Designing a minibinder against a protein adenylyltransferase

The target is a protein adenylyltransferase from Candidatus Saccharibacteria.

Target sequence: MHNRLGITTANELARAEKATAATMTTAILENVEPNSWKPSLLRDLHYKLFGQIYSWTGECRTAEIGKGTSHSAAAEHVTTQVETVLDALEQERQHWNPRTTAVLDRLAHYYSELNAIHPFREGNGRTIRLFLSLLTNHYGWWLDWTAMTAEENV

Starting binder: MEEIRAFRDDDGELSVYAPIPLDDDYWATLYFRPKNPDGDLSDDELVRAARRFFRKLARHRRRR

Predicted structure:
Amino acid sequence: MHNRLGITTANELARAEKATAATMTTAILENVEPNSWKPSLLRDLHYKLFGQIYSWTGECRTAEIGKGTSHSAAAEHVTTQVETVLDALEQERQHWNPRTTAVLDRLAHYYSELNAIHPFREGNGRTIRLFLSLLTNHYGWWLDWTAMTAEENV
Amino acid sequence: MEEIRAFRDDDGELSVYAPIPLDDDYWATLYFRPKNPDGDLSDDELVRAARRFFRKLARHRRRR
């Protein structure tokens, strides 16, 4: 995998990626209050999390649709899927009532849709989880993600 | 593996958490706390809603 740091060992790259993403996640949750939930936010979060490490951050992956397909056509397919889902989110959220638990079902729906699209080459899980946390927090619910190892589960 | 736990402190903050599989290599724990529980919802209703929410977060699939 190409990276800006010149790291050639997979373990060292994974450690650098994890540490940088964790630091940026904390900073984003403390400082970013989005006003809209458009595809540009999703791409911007990906760039903020991984842009110090990878040059391709913020770019949707190309879909696998056949040999010889241009990257522009494949990228537009993934981009269109993201746009469709997030346009629906923007219209629906105008009517959400955060005092009920029904909003939780809708939040989970959009999380599932974004994961199904898998918009980036790498970093989808962390980016989409951050997007969901920001969205959930915006509607009055705290959602925190914590990673645990087997040793930490004592 | 989907053991869900709930805790309410003296300030009235309810936290609901469960281990969620994130990928092949490790598990994550979610802490889910409503910011403004007005008392319209009982603890049982909140825990059931959080359980349903966490189960949905754990179930996702990719598109082609």
């Amino acid at each position: 995998m190409h990276n800006r740091l010149g790291i050639t060992t997979a373990n060292e790259l994974a450690r650098a990626e994890k540490a940088t993403a964790a630091t940026m996640t904390t900073a984003i949750l403390e400082n970013v209050e989005p006003n809209s939930w458009k595809p540009s936010l999703l791409r911007d979060l990906h760039y903020k999390l991984f842009g110090q490490i990878y040059s391709w951050t913020g770019e949707c992956r190309t879909a696998e649709i056949g040999k010889g397909t241009s990257h522009s056509a494949a990228a537009e397919h993934v981009t269109t899927q993201v746009e469709t889902v997030l346009d629906a989110l923007e219209q629906e959220r105008q009517h959400w009532n955060p005092r009920t638990t029904a909003v939780l079902d809708r939040l989970a729906h959009y999380y599932s849709e974004l994961n199904a699209i898998h918009p980036f080459r790498e970093g989808n899980g962390r980016t989409i989880r951050l997007f969901l946390s920001l969205l959930t927090n915006h509607y009055g619910w705290w959602l925190d993600w914590t990673a645990m190892t087997a040793e930490e589960n004592v | 593996m989907e053991e869900i736990r709930a805790f309410r402190d003296d300030d009235g903050e309810l936290s609901v958490y469960a281990p969620i599989p994130l990928d092949d290599d490790y598990w994550a724990t979610l802490y889910f706390r409503p910011k403004n529980p007005d008392g319209d919802l009982s603890d049982d209703e909140l825990v059931r809603a959080a359980r349903r929410f966490f189960r949905k977060l754990a179930r996702h699939r990719r598109r082609r």

All structures here are predictions, and all effects on binding are computed from them rather than measured.

Q: Trial 1 makes A28V, T29V and Y31S in the binder's third strand. How does it compare with the starting design?

A: It scores far below, with no reliable pose. Binder Thr29 and Tyr31 originally form backbone hydrogen bonds with target Thr146 and Asp144. Valine and serine could do the same, so the contacts leave the drop unexplained. The starting design remains the current lead.

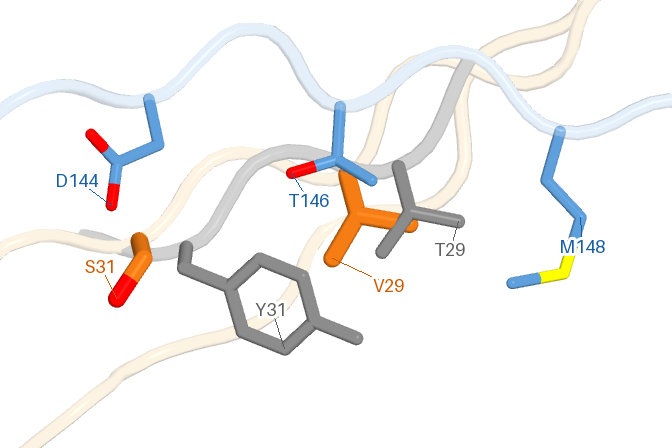
T29V and Y31S near target Asp144, Thr146 and Met148, with old side chains gray, new ones orange and target residues blue. Here and below, any dashes link polar atoms that lie close in one sampled model; the text goes by what most predictions agree on, which may be fewer bonds.

Q: What happens in trial 2, with loop substitutions K35N and H60A, plus F53M in the helix?

A: It scores about level, and the lead stays. Binder Asn35 trades lysine's hydrogen bonds with target Asn137 and Gly140 for bonds with Arg99 and Tyr139. Met53 keeps target Leu104 and Leu107 but loses Ala108 and Leu143, while Ala60 meets Tyr111 and Ser112 instead of Asn115. Gains and losses may cancel.

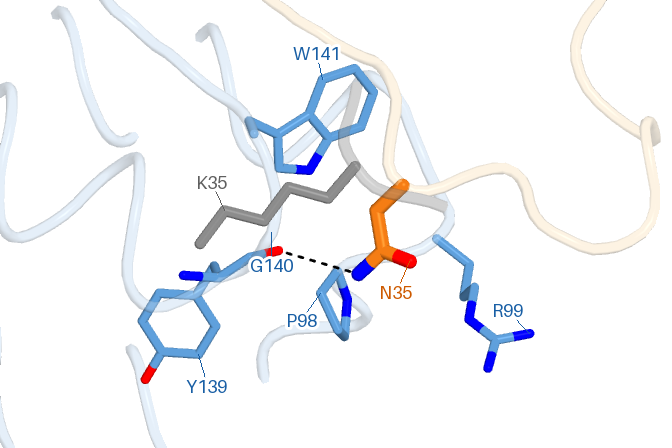
K35N near target Arg99, Tyr139, Gly140 and Trp141, with the old binder overlaid on the new pose.

Q: How does trial 3 fare, with Y31F, K35I and F53Y?

A: It scores far below the lead, and no trustworthy complex emerges. The lead's Phe53 sits among target Leu104, Leu107, Ala108 and Leu143, where tyrosine's hydroxyl could lack a hydrogen-bonding partner. The other two substitutions may contribute.

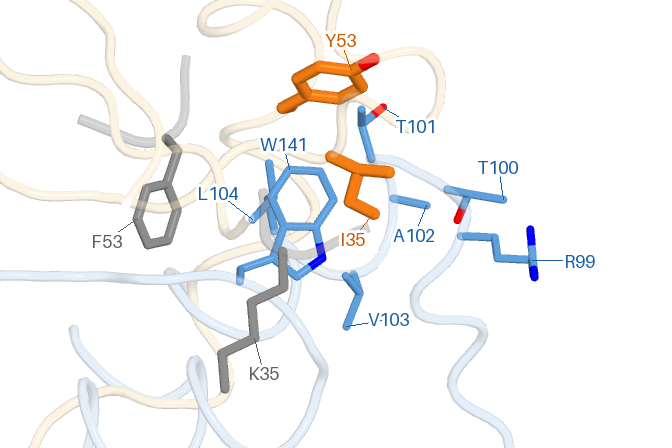
F53Y and K35I near target Arg99, Leu104 and Trp141, overlaid on the earlier design's pose.

Q: What about trial 4, combining F53Y with K35R and K56R?

A: This also scores far below, with its placement uncertain. Both arginines retain the positive charge of the lysines, including Lys56, which pairs with target Asp105. Suspicion therefore falls on the recurring tyrosine, though it is not tested alone.

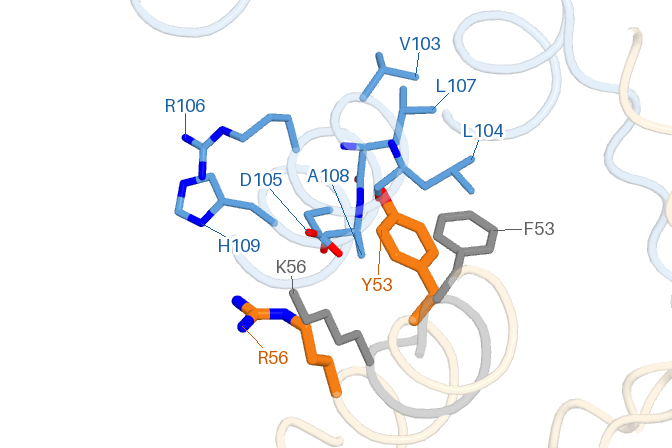
F53Y and K56R near target Leu104, Asp105 and Ala108, overlaid on the earlier design's pose.

Q: Trial 5 tries R52Y in the helix, with L41V and R62H in loops. Where does it land?

A: Below the lead. Binder Val41 only grazes target Thr101, which the longer leucine rests against. Tyr52 replaces a salt bridge to target Asp105 with a hydrogen bond, while position 62 has no lasting contact either way. Lost reach and charge pairing are plausible costs.

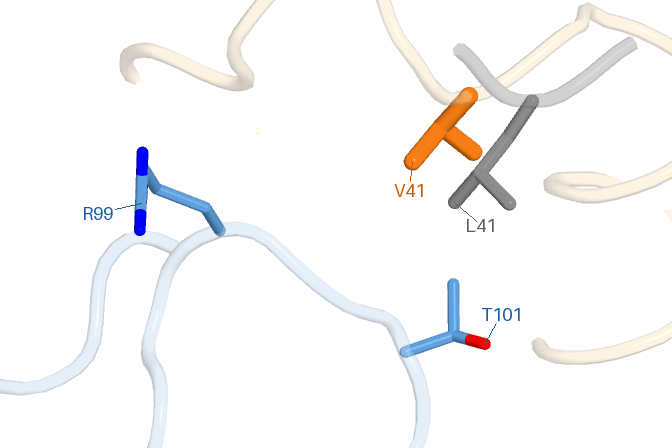
L41V beside target Arg99 and Thr101.

Q: What follows from A28G, F53Y and L57A in trial 6?

A: The design scores far below the lead and has no dependable pose. Besides bringing back tyrosine, it shrinks binder Leu57, which fills the space among target Ala108, Tyr111, Leu132 and Trp145. Alanine may leave a cavity, and glycine may loosen the strand.

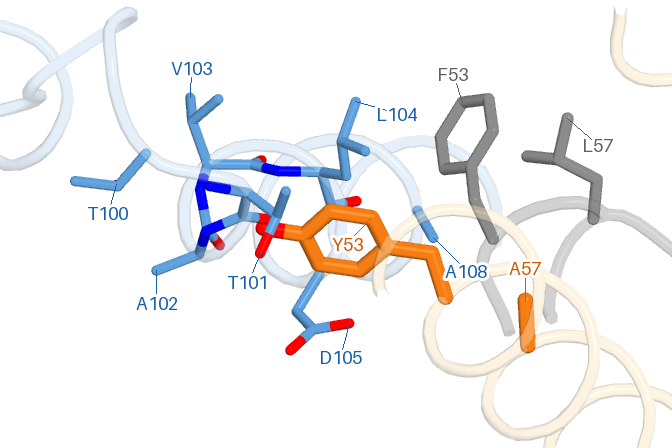
F53Y and L57A near target Leu104, Asp105 and Ala108, overlaid on the earlier design's pose.

Q: And trial 7, with P34Q, L57R and R62F?

A: It scores far below, again without a credible pose. Arginine at 57 would bring charge into a hydrophobic patch, and glutamine removes the proline ring lying against target Trp141. Either could be responsible.

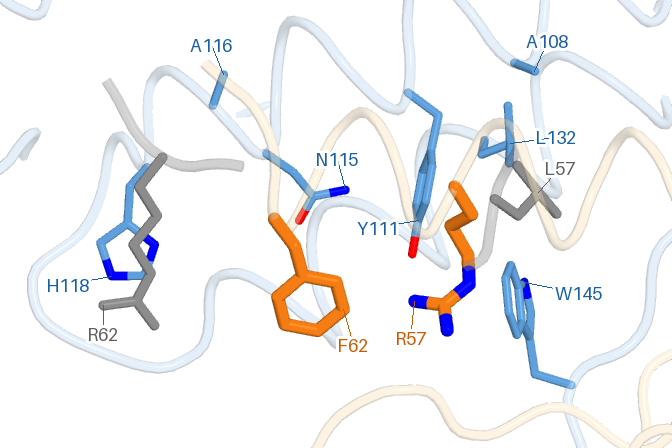
L57R and R62F near target Tyr111, His118, Leu132 and Trp145, overlaid on the earlier design's pose.

Q: Trial 8 places R33L in the third strand, D38E in a loop and A49I in the helix. What results?

A: It scores below the lead. Binder Leu33 loses arginine's packing and backbone bond with target Trp142, while Ile49 still touches Thr101 and Glu38 stays unengaged. The binder shifts, and its backbone bonds to target Asp144 and Thr146 disappear, suggesting that disrupted strand pairing is the cost.

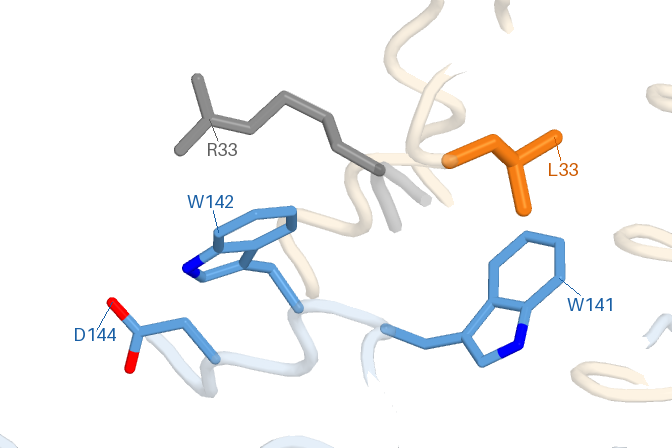
R33L beside target Trp141, Trp142 and Asp144.

Q: How does trial 9 do, with F32I in the third strand and loop substitutions D38N and R64N?

A: It scores above the lead and replaces it. Binder Ile32 keeps phenylalanine's contacts with target Leu104 and Trp141 and adds Leu143. Its branched side chain also suits a strand. Asn38 now rests against target Arg99, while position 64 remains free. The credit cannot be divided.

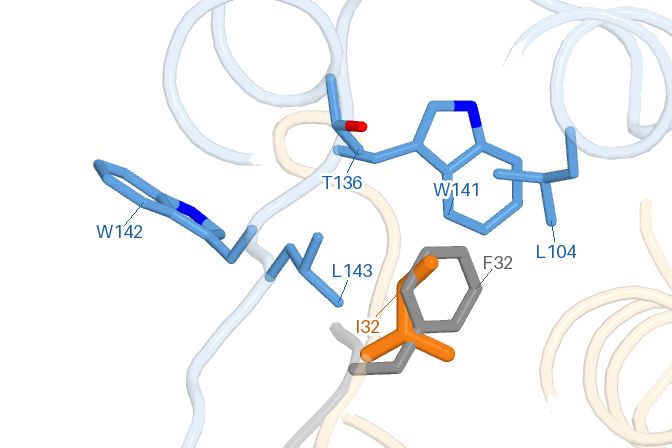
F32I among target Leu104, Trp141 and Leu143.

Q: Trial 10 adds W27P, T29V and K56Q to the new lead. How does it compare?

A: It scores far below. Binder Pro27 keeps the backbone bond to target Met148 but loses tryptophan's contact with Asn153, and Val29 gains packing against Met148. Gln56 still touches Ala108, but binder Phe53 and Leu57 lose target Leu143 and Leu132. Removing positive charge near target Asp105 may hurt, though these modest changes hardly explain so large a drop.

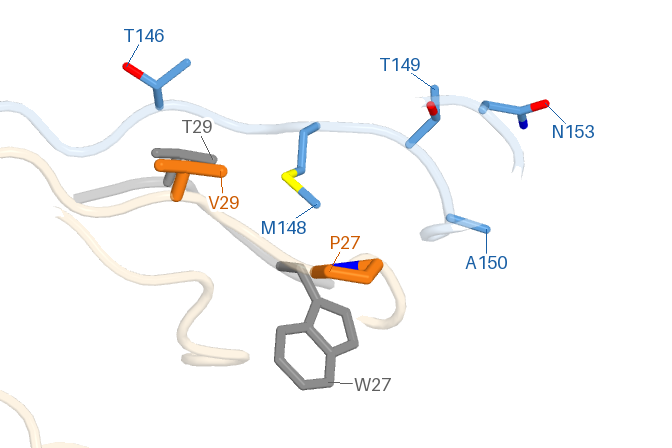
W27P and T29V near target Thr146, Met148 and Asn153.

Q: What if W27P comes with L57I and H60A, as in trial 11?

A: This scores above the lead, and all three carry forward. Pro27 behaves as before, so it is unlikely to explain the previous drop alone. Binder Ile57 retains target Ala108, Tyr111 and Trp145, though not Leu132. Ala60 settles against Tyr111 and Asn115, where histidine only brushes Asn115, and binder Asp24 gains a salt bridge to target Arg129. The smaller residue at 60 may permit a closer fit.

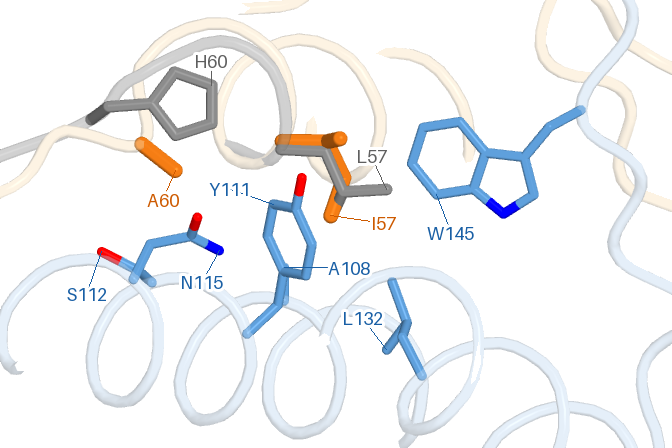
L57I and H60A near target Ala108, Tyr111, Asn115 and Trp145.

Q: Trial 12 brings E13Q and A28V in strands, and N36E in a loop. What is the outcome?

A: It scores above, becoming the current lead. Binder Val28 fits against target Thr146 and Ala147, which alanine scarcely reaches. Gln13 and Glu36 make no lasting contact, but binder Asn38 gains hydrogen bonds to target Arg99. Both gains may help, and A28V is evidently tolerated here despite trial 1.

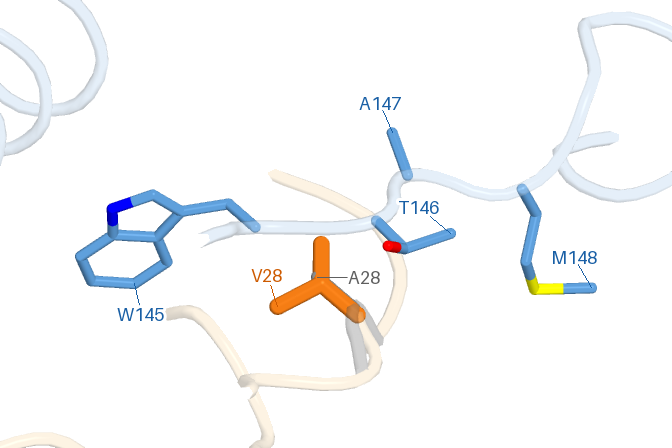
A28V beside target Thr146 and Ala147.

Q: Trial 13 revisits T29V and Y31S, now with K35L. What happens?

A: It scores about even, so the lead is unchanged. Binder Val29 and Ser31 preserve their backbone bonds. Leu35 loses the hydrogen bond to target Asn137 but still lies against Asn137, Gly140, Trp141 and Trp142, much like lysine's carbon chain. The contrast with trial 1 suggests that tolerance depends on the surrounding sequence.

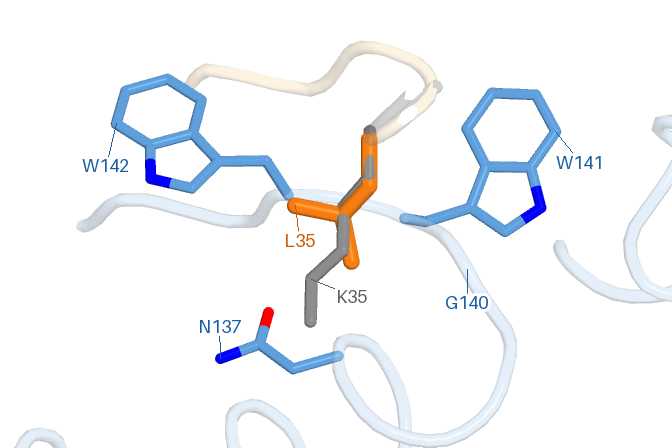
K35L among target Asn137, Gly140, Trp141 and Trp142.

Q: How does trial 14 fare, exchanging positive residues through R52K, K56R and R63K?

A: It scores below the lead. Binder Lys52 keeps the salt bridge to target Asp105, and Arg56 bonds to that residue's backbone. Lys63, however, loses arginine's salt bridge to target Glu113 and backbone bond to Ala116, while binder Asn38 loses its side-chain contacts with Arg99. Charge alone appears insufficient.

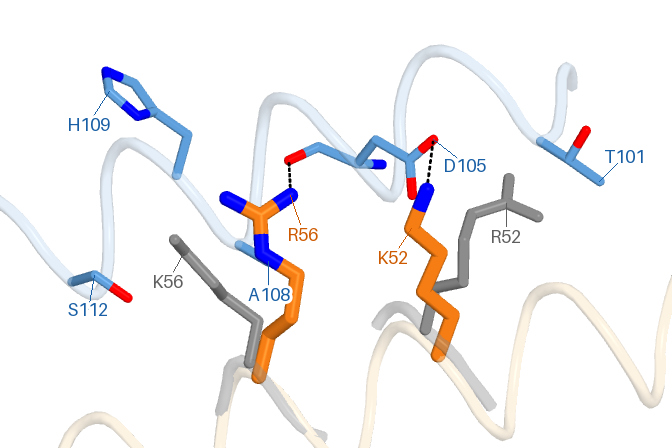
K56R and R52K near target Asp105, Ala108 and His109.

Q: Trial 15 makes L46I and I57V in the helix, with R62M beyond it. Where does it stand?

A: Below the lead. Binder Ile46 still meets target Trp141, but the shorter Val57 loses Ala108. Met62 removes a like-charge approach to target Arg61, yet also gives up packing against His118. Binder Asp24's salt bridge vanishes too, and these losses probably outweigh any relief from repulsion.

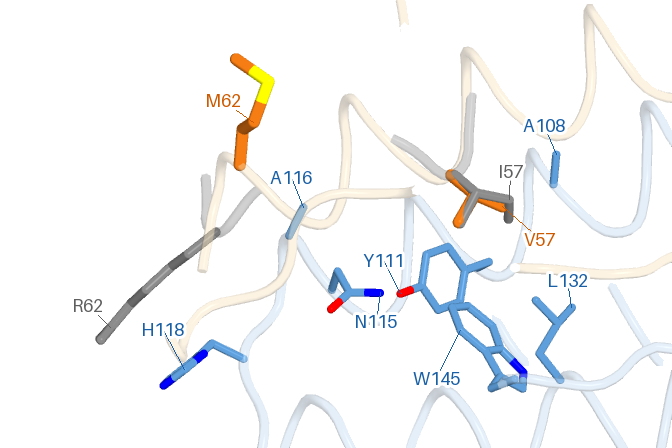
I57V and R62M near target Ala108, Tyr111, His118 and Trp145.

Q: What comes of V28I, R33K and R63H in trial 16?

A: The variant scores below the lead. Binder Ile28 contacts target Trp145 instead of Thr146 and Ala147, while Lys33 preserves the contacts with Trp142. His63 loses target Glu113 and Ala116, echoing trial 14 and suggesting that arginine matters there.

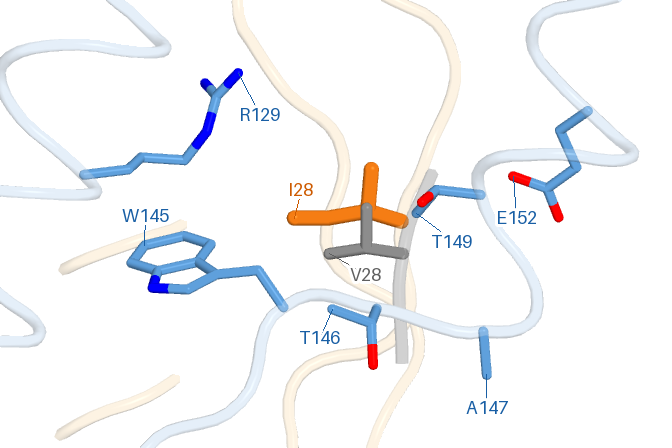
V28I near target Trp145, Thr146 and Ala147.

Q: What does trial 17 give, with V28I, I32Q and I57L?

A: It scores far below the lead. Binder Gln32 loses target Leu104 and Leu143 and only skims Trp141. Leu57 lacks isoleucine's contact with Trp145, and Ile28 again leaves Thr146 and Ala147. The pose shifts, breaking binder Thr29's backbone bond. Since earlier leads accommodate Leu57, polar glutamine in a hydrophobic site is a likelier cause.

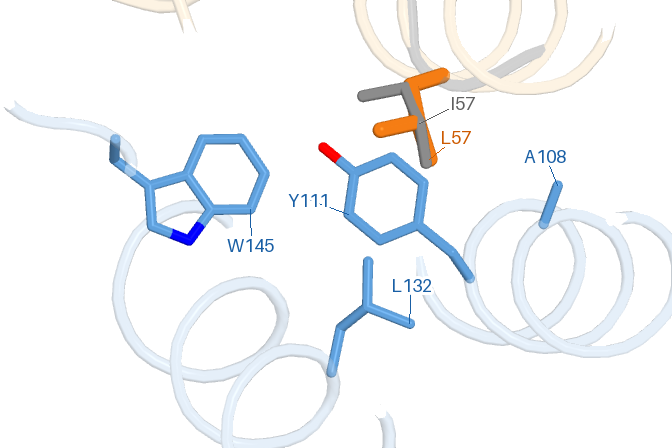
I57L near target Ala108, Tyr111, Leu132 and Trp145.

The best design comes from trial 12. It carries E13Q, W27P, A28V, F32I, N36E, D38N, L57I, H60A and R64N, and scores far above the start, with a confidently predicted interface.

Final binder: MEEIRAFRDDDGQLSVYAPIPLDDDYPVTLYIRPKEPNGDLSDDELVRAARRFFRKIARARRRN

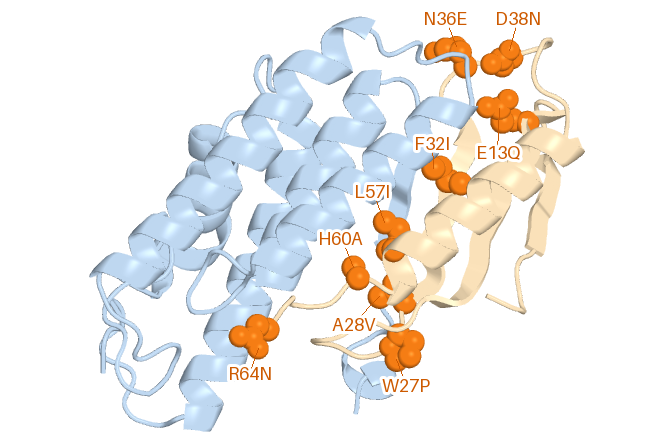
The final complex, with the target pale blue, the binder pale orange and side chains that differ from the start as orange spheres.

The predictions favor a binder strand whose positions 29, 31 and 33 pair through the backbone with target Thr146, Asp144 and Trp142. Beside it, they favor hydrophobic side chains: Val28 against target Thr146 and Ala147, Leu30, Ile32 and Phe53 around Leu143, and Ile57 against Tyr111 and Trp145, with a small Ala60 nearby. At the edges, the preferred design matches binder Asp24 with target Arg129, Asn38 with Arg99, Arg52 with Asp105 and Arg63 with Glu113.

Although no substitution is tested alone, the predictions argue against a polar residue at binder position 32, tyrosine at 53, a shortened or charged side chain at 57, replacing Arg63, and anything that disturbs the strand pairing.